Substitutions in a 70-residue minibinder against a bacterial sialidase

The target was a bacterial sialidase, with the sequence: MPPEQAADPLTQDPHRIVHCPAHPDRLWMQHHNGIFLSDDAGRRWRELEDVPPSGFGFAAAVHPTDPDTAWFVPAQKDEQRIPVDGRLVVTRTRNAGEHFDILDTGLPQSHAYDLVYRHALAVEDGGERLAIGTTAGSLWVSEDQGDTWLPVSHRLPPIFCLQFQH

The starting binder had the sequence: PSPARREFLAALARELTERIELPLKRLKSVSMVDRERRIVAAALILRDRAAAPGDTSGDKKIRVTMVFHN

Backbone model:
Amino acid sequence: MPPEQAADPLTQDPHRIVHCPAHPDRLWMQHHNGIFLSDDAGRRWRELEDVPPSGFGFAAAVHPTDPDTAWFVPAQKDEQRIPVDGRLVVTRTRNAGEHFDILDTGLPQSHAYDLVYRHALAVEDGGERLAIGTTAGSLWVSEDQGDTWLPVSHRLPPIFCLQFQH
Amino acid sequence: PSPARREFLAALARELTERIELPLKRLKSVSMVDRERRIVAAALILRDRAAAPGDTSGDKKIRVTMVFHN
Repeated sequence: MPPEQAADPLTQDPHRIVHCPAHPDRLWMQHHNGIFLSDDAGRRWRELEDVPPSGFGFAAAVHPTDPDTAWFVPAQKDEQRIPVDGRLVVTRTRNAGEHFDILDTGLPQSHAYDLVYRHALAVEDGGERLAIGTTAGSLWVSEDQGDTWLPVSHRLPPIFCLQFQH
Repeated sequence: PSPARREFLAALARELTERIELPLKRLKSVSMVDRERRIVAAALILRDRAAAPGDTSGDKKIRVTMVFHN
């Protein structure tokens, strides 16, 4: 494992950067080293503190009209990159990262080996429906901003991209 | 697409349809995105649970991009 990150950690290993279409200066970043937020279109970034259960992951999504609302899929920062403690969760903030809800209703809470890759978390342009797909071949949909999740399948080929279509 | 590709996609669509576990979801189509990397996309219809019979105005489509097996 490489022993160091670069002197500027934000130039190395951003996994996913997203912006709220209605507020394009607000950017959210899932980086290898944590979750970061910009209010000036990426000129400055601040790292969010105390992100539960982990600040590591690949995917990010942001509400299309509320720049303070975003979703992430935490994983362990190790070589396996599975859900923390084998519990697949989606985290959501509604206050620009001051607090995160840990959303787990309908998601596997033991022995989950699902990895949600950078493009496999999607929010529909109305801001209510979400989907996550995993490298383990599972697909879930939420109709309530992530509060509850319904399975579509657990037996698909590995999923690496989801896109709601107009 | 070639006849062989069309038959492969039809077989894959039948397999994926069997694996859809909720009646409010339906596989619409499967297409080849990148044959050499074994990438396909499936279009699923997510039906509105509250919709009247025959009313598709609330349906949403999701494109699911996957790596298929050898």

All structures and changes in binding were computed predictions, and none was checked by experiment.

In step 1, predicted binding by the R49K+K61Q variant fell far below that of the starting design, which remained the incumbent. Binder Arg49 had rested against target Leu150, and binder Lys61 had paired backbones with target Gln165. The variant could not be placed reliably, and the earlier contacts did not explain so large an effect from mild substitutions.

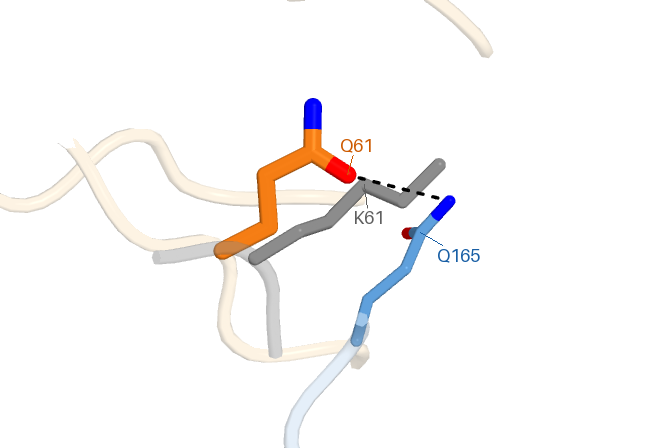
K61Q beside target Gln165, with the old side chain gray, the new one orange and the target blue. Dashes in these pictures mark polar contacts in a single prediction; some don't hold up in repeat predictions, and the text doesn't count them.

In step 2, E18P+R49Y moved modelled binding sharply downward, leaving no dependable complex. The backbone of binder Glu18 had hydrogen-bonded to target Arg155. Proline may have distorted the helix presenting that bond, although replacing the arginine against target Leu150 could also have contributed.

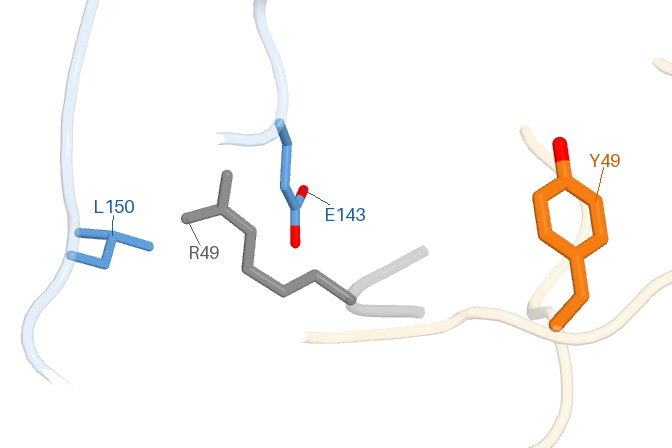
R49Y, overlaid on the incumbent's pose, near target Glu143 and Leu150.

In step 3, the predicted effect of R47H+V67Y on binding was strongly unfavorable, and the binder's position became uncertain. Binder Arg47 had made no consistent contact, whereas binder Val67 had paired backbones with target Pro158 and lain against target Phe160. Crowding by the larger tyrosine was a plausible cause.

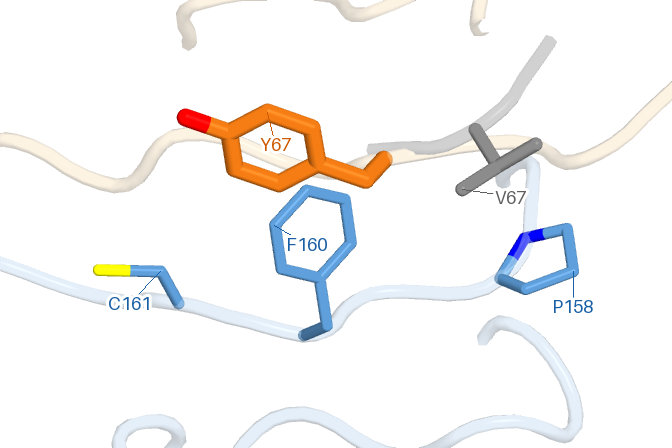
V67Y, overlaid on the incumbent's pose, with target Pro158, Phe160 and Cys161.

In step 4, computed binding by D48H+M66R trailed the incumbent's by a wide margin, with no reliable placement. Binder Asp48 had only grazed target Arg129, but binder Met66 had covered target Pro157, Pro158 and Ile159. That nonpolar patch probably offered little to compensate a charged arginine.

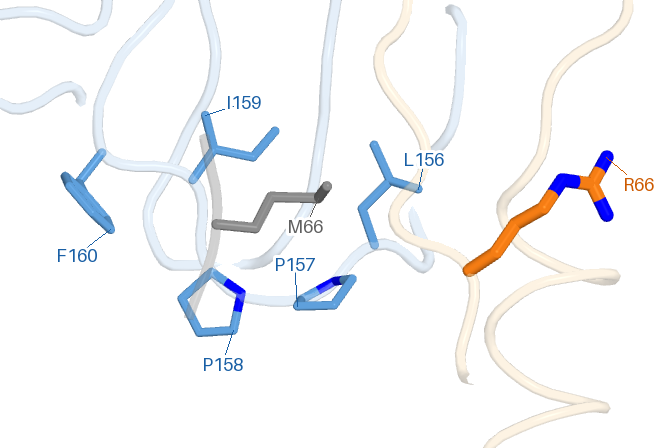
M66R, overlaid on the incumbent's pose, along target Leu156 to Phe160.

In step 5, K61V+I62L+F68L raised predicted binding, and the variant became the incumbent. Binder Leu62 kept the isoleucine's contacts with target Leu162 and Phe164 and also reached Ala131 and Leu139, suggesting a better fit in this hydrophobic pocket. Binder Val61, a good strand former, preserved the pairing with target Gln165, and binder Leu68 settled against target Pro157, which phenylalanine had only brushed. Binder Leu46 also gained a backbone hydrogen bond to target Arg129 and contact with target Phe164. No substitution could be credited alone.

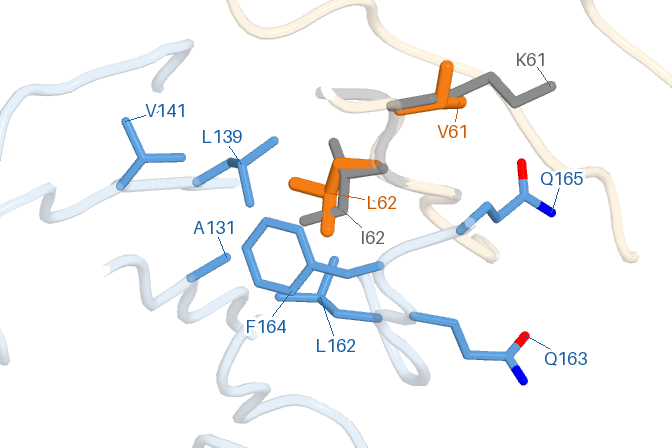
I62L and K61V with target Ala131, Leu139, Val141 and Leu162 to Gln165.

In step 6, the computed effect of R19D+G58D was severely unfavorable, and no convincing complex formed. Binder Arg19 had hydrogen-bonded to target Ser153 and the backbone of target Arg155, lying against the latter despite their like charges. Aspartate may have been too short to do the same. Replacing binder Gly58, at the fringe of target Arg129, could also have strained its loop.

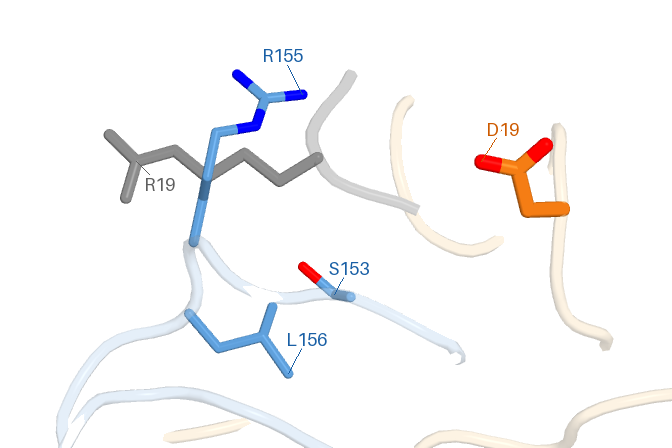
R19D, overlaid on the incumbent's pose, near target Ser153, Arg155 and Leu156.

In step 7, predicted binding by R49E+K60M+R63P lagged far behind the incumbent's, with no settled binding mode. Binder Arg63 had paired backbones with target Gln163, and proline, lacking an amide hydrogen, probably disrupted that strand. The variant also removed the salt bridge from binder Lys60 to target Glu124 and put an acid where binder Arg49 had met target Glu143.

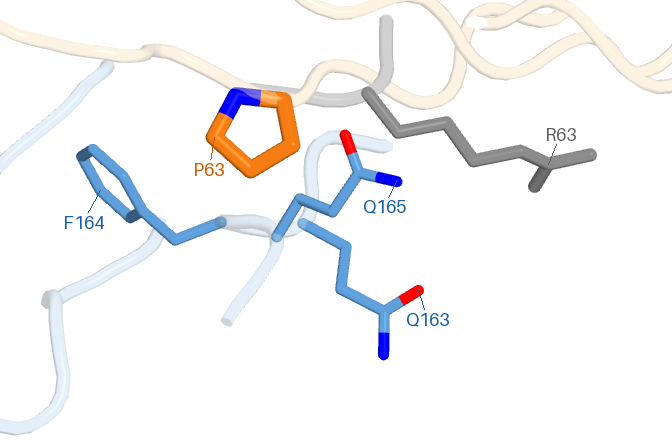
R63P opposite target Gln163, Phe164 and Gln165.

In step 8, R19Y+K60N+V67E lowered modelled binding. Binder Tyr19 still touched target Arg155 but lacked the arginine's hydrogen bonds, and binder Glu18 lost its bond to the same residue. Binder Asn60 exchanged the salt bridge with target Glu124 for a hydrogen bond, while binder Glu67 retained the valine's contacts. Loosening of the helix was one possible explanation.

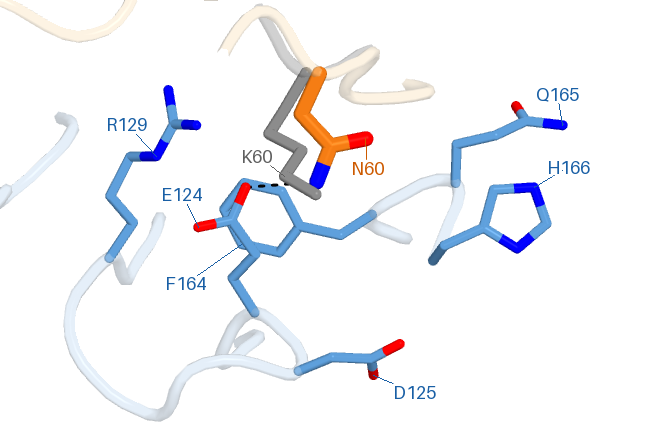
K60N among target Glu124, Asp125, Arg129 and Phe164.

In step 9, the predicted effect of L24F+L46A was about neutral, and the incumbent was kept. Binder position 24 made no consistent contact with either side chain. Binder Ala46 lost contact with target Val141 and Phe164 but kept its backbone bond to target Arg129, while binder Lys60 gained a salt bridge to target Asp125. The leucine's bulk at position 46 appeared dispensable in this setting.

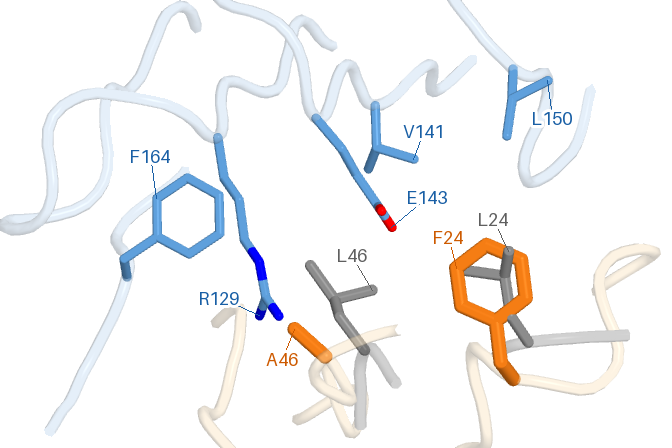
L46A and L24F with target Arg129, Val141, Glu143, Leu150 and Phe164.

In step 10, computed binding by R49E+V61I was far weaker than the incumbent's. Binder Ile61 met target Gln165 just as valine had, but binder Glu49 lost the arginine's contact with target Glu143, possibly through repulsion between the acids. Binder Glu18 and Arg19 also lost their hydrogen bonds to the target, a shift that the local contacts did not explain. New contacts from binder Glu15 and Leu16 apparently did not compensate.

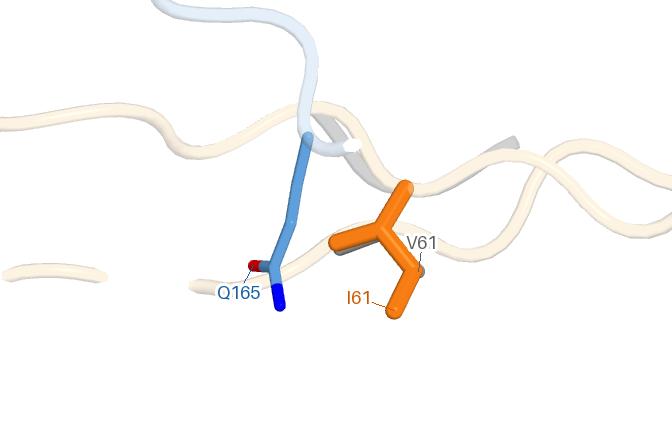
V61I beside target Gln165.

In step 11, A43E+D48P moved predicted binding upward, and both substitutions were carried forward. Binder Glu43 only skimmed target Gln165. Binder Pro48 gave up the aspartate's salt bridge to target Arg129 but also removed a negative charge near target Glu143. Binder Lys60 gained a salt bridge to target Asp125 and replaced binder Leu46 against target Phe164. Reduced repulsion or a stiffer loop may have helped, although neither substitution was tested alone.

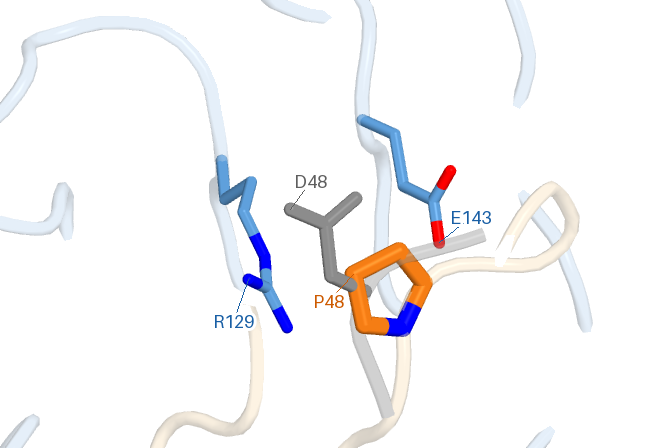
D48P near target Arg129 and Glu143.

In step 12, the modelled effect of R19E+L62K was strongly unfavorable, and the binder found no reliable position. Binder Leu62 had occupied the pocket lined by target Ala131, Leu139, Leu162 and Phe164, where burying a lysine's charge would probably be costly. Removal of binder Arg19, with its hydrogen bond to the backbone of target Arg155, was a second candidate cause.

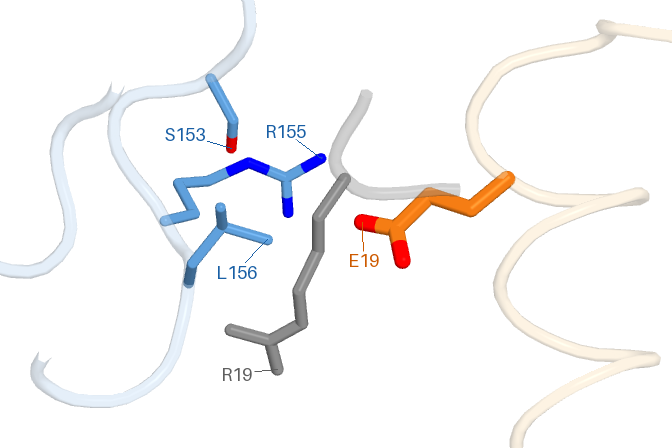
R19E, overlaid on the incumbent's pose, near target Ser153, Arg155 and Leu156.

In step 13, predicted binding by E21D+I39K resembled that of the incumbent, which was retained. The shorter binder Asp21 lost contacts with target Ser153 and His154 but still paired backbones with target Val152, and binder Lys39 newly reached target Phe160. These changes may have been minor or may have offset one another.

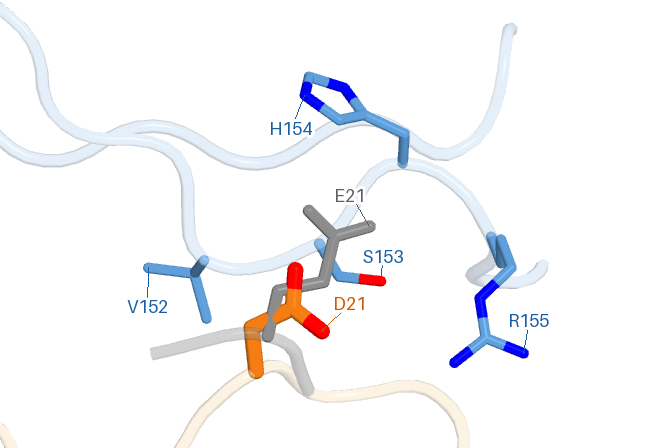
E21D alongside target Val152 to Arg155.

In step 14, R49Q+K60A left computed binding essentially level and was not adopted. Binder Gln49 preserved the arginine's contacts with target Glu143 and Leu150. Binder Ala60 still touched target Phe164 but lost the salt bridges to target Glu124 and Asp125. Neither positive charge seemed essential, perhaps because ion pairs exposed to water often contribute little.

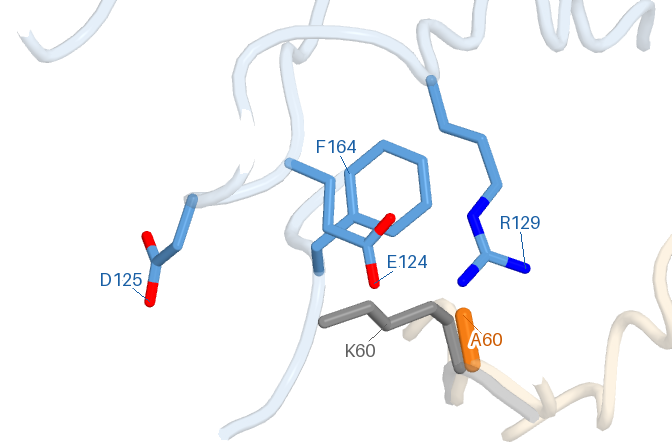
K60A among target Glu124, Asp125, Arg129 and Phe164.

In step 15, the predicted effect of R19W+L62F was heavily unfavorable. Binder Trp19 lay against target Arg155 without bonding to its backbone, and the bond from binder Glu18 also disappeared. Binder Phe62 reached target Val141 but no longer touched target Ala131. A poorer pocket fit by the rigid ring, a looser helix, or both could have been responsible.

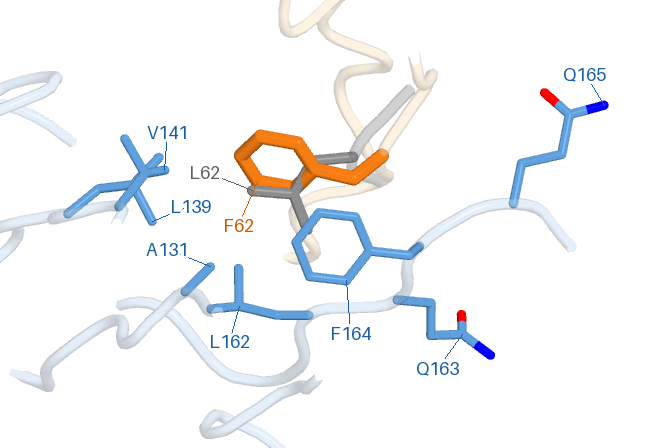
L62F with target Ala131, Leu139, Val141, Leu162 and Phe164.

In step 16, modelled binding by R19Q+S31R fell short of the incumbent's. Binder position 31 had no lasting target contact before or after. Binder Gln19 kept its backbone bond to target Ser153, but both it and binder Glu18 lacked the earlier hydrogen bonds to target Arg155. The same losses had accompanied tyrosine and tryptophan, suggesting that arginine's reach and hydrogen-bond donors mattered at position 19.

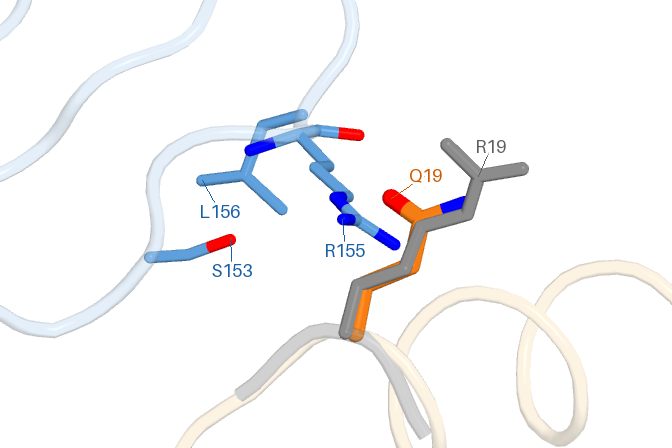
R19Q near target Ser153, Arg155 and Leu156.

In step 17, L16Y+L46M shifted predicted binding downward. Binder Tyr16 lost the leucine's marginal contacts with target Leu156 and Pro157. Binder Met46 stayed against target Val141 but lost the backbone bond to target Arg129, which alanine had preserved in step 9. Backbone bonds from binder Glu18 and Arg19 also vanished, so either region could have accounted for the decline.

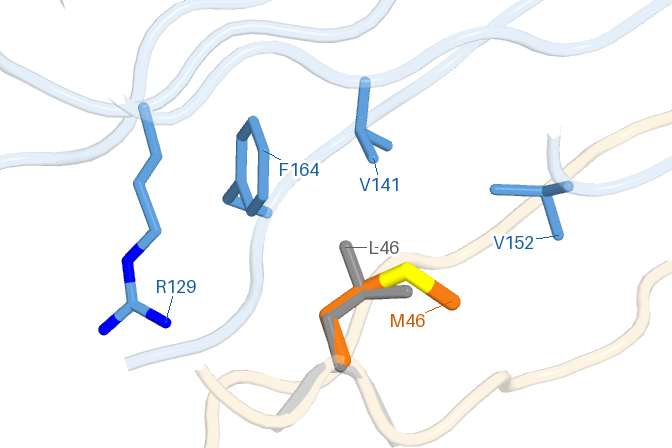
L46M with target Arg129, Val141, Val152 and Phe164.

In step 18, the computed effect of L24N+K25V was favorable, making this variant the incumbent. Binder Asn24 lightly touched target Glu143, and binder Val25 took over the lysine's contact with target Val152. A nonpolar, strand-favoring residue plausibly suited that neighbor better, although its contribution was not isolated. Elsewhere, binder Glu21 gained a salt bridge to target Arg155 and binder Leu46 regained target Phe164, while binder Leu22 left target Pro151.

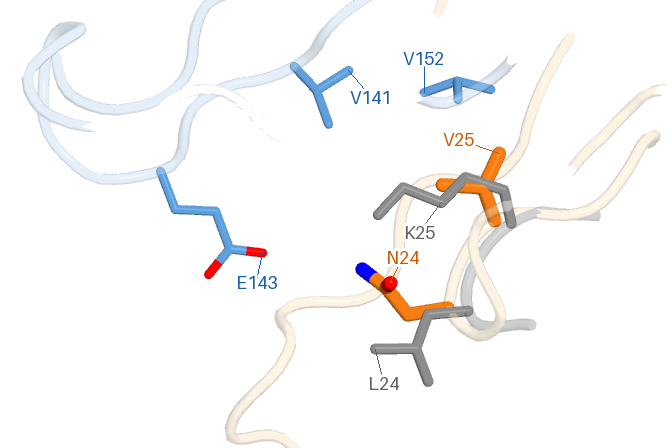
K25V and L24N near target Val141, Glu143 and Val152.

In step 19, predicted binding by E21D+V61L roughly matched that of the incumbent, which stayed in place. Binder Asp21 maintained both the backbone pairing with target Val152 and the salt bridge to target Arg155, and binder Leu61 maintained the pairing with target Gln165. Reliance on backbone bonds probably made both positions tolerant of conservative substitutions.

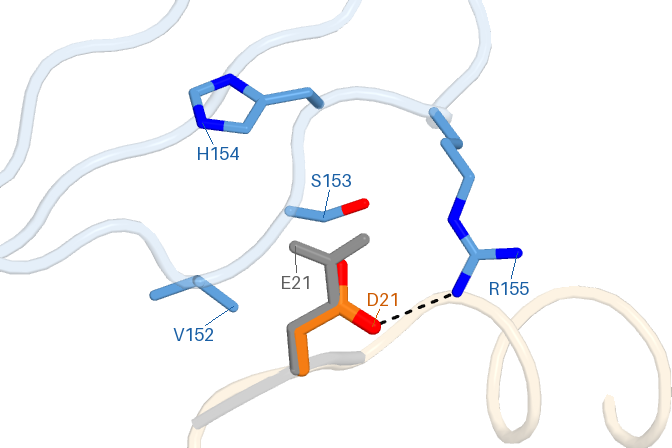
E21D with target Val152, Ser153, His154 and Arg155.

The best design was the incumbent from step 18, which carried L24N+K25V+A43E+D48P+K61V+I62L+F68L. It was predicted to bind far better than the starting design, and its interface was modelled with confidence. Its sequence was: PSPARREFLAALARELTERIELPNVRLKSVSMVDRERRIVAAELILRPRAAAPGDTSGDKVLRVTMVLHN

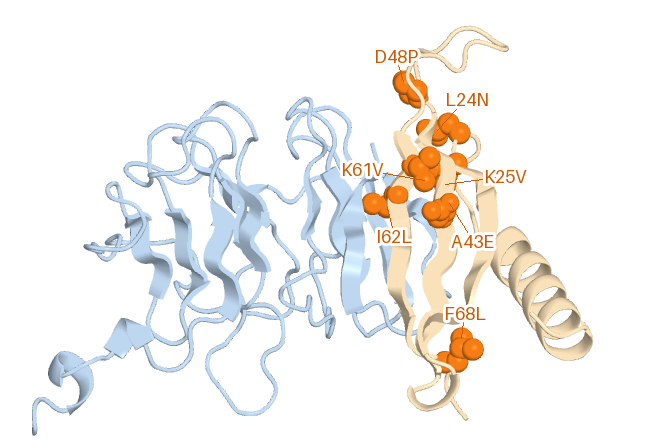
The final complex, with the target pale blue, the binder pale orange and the side chains that differ from the start as orange spheres.

Overall, the predictions favored a binder strand, at positions 61 to 67, that paired backbones with the target between Pro158 and Gln165 and presented flexible or branched nonpolar side chains. Binder Leu62 filled the pocket at target Ala131, Leu139, Leu162 and Phe164, while binder Val64, Met66 and Leu68 covered target Pro157 to Ile159. They also favored a second anchor, with arginine at binder position 19 and an acid at 21 engaging target Arg155, and valine at binder position 25 against target Val152. Near target Glu143, the preferred binder loop had proline at 48 and accepted arginine or glutamine at 49. Binder positions 46 and 60 tolerated alanine.

The predictions disfavored replacing binder Arg19, placing proline at 18 or 63, adding charge at 62 or 66, introducing aromatic rings at 62 or 67, and putting an acid at 49. Because every variant combined substitutions, these preferences remained inferences, best supported where a pattern recurred, as at binder position 19.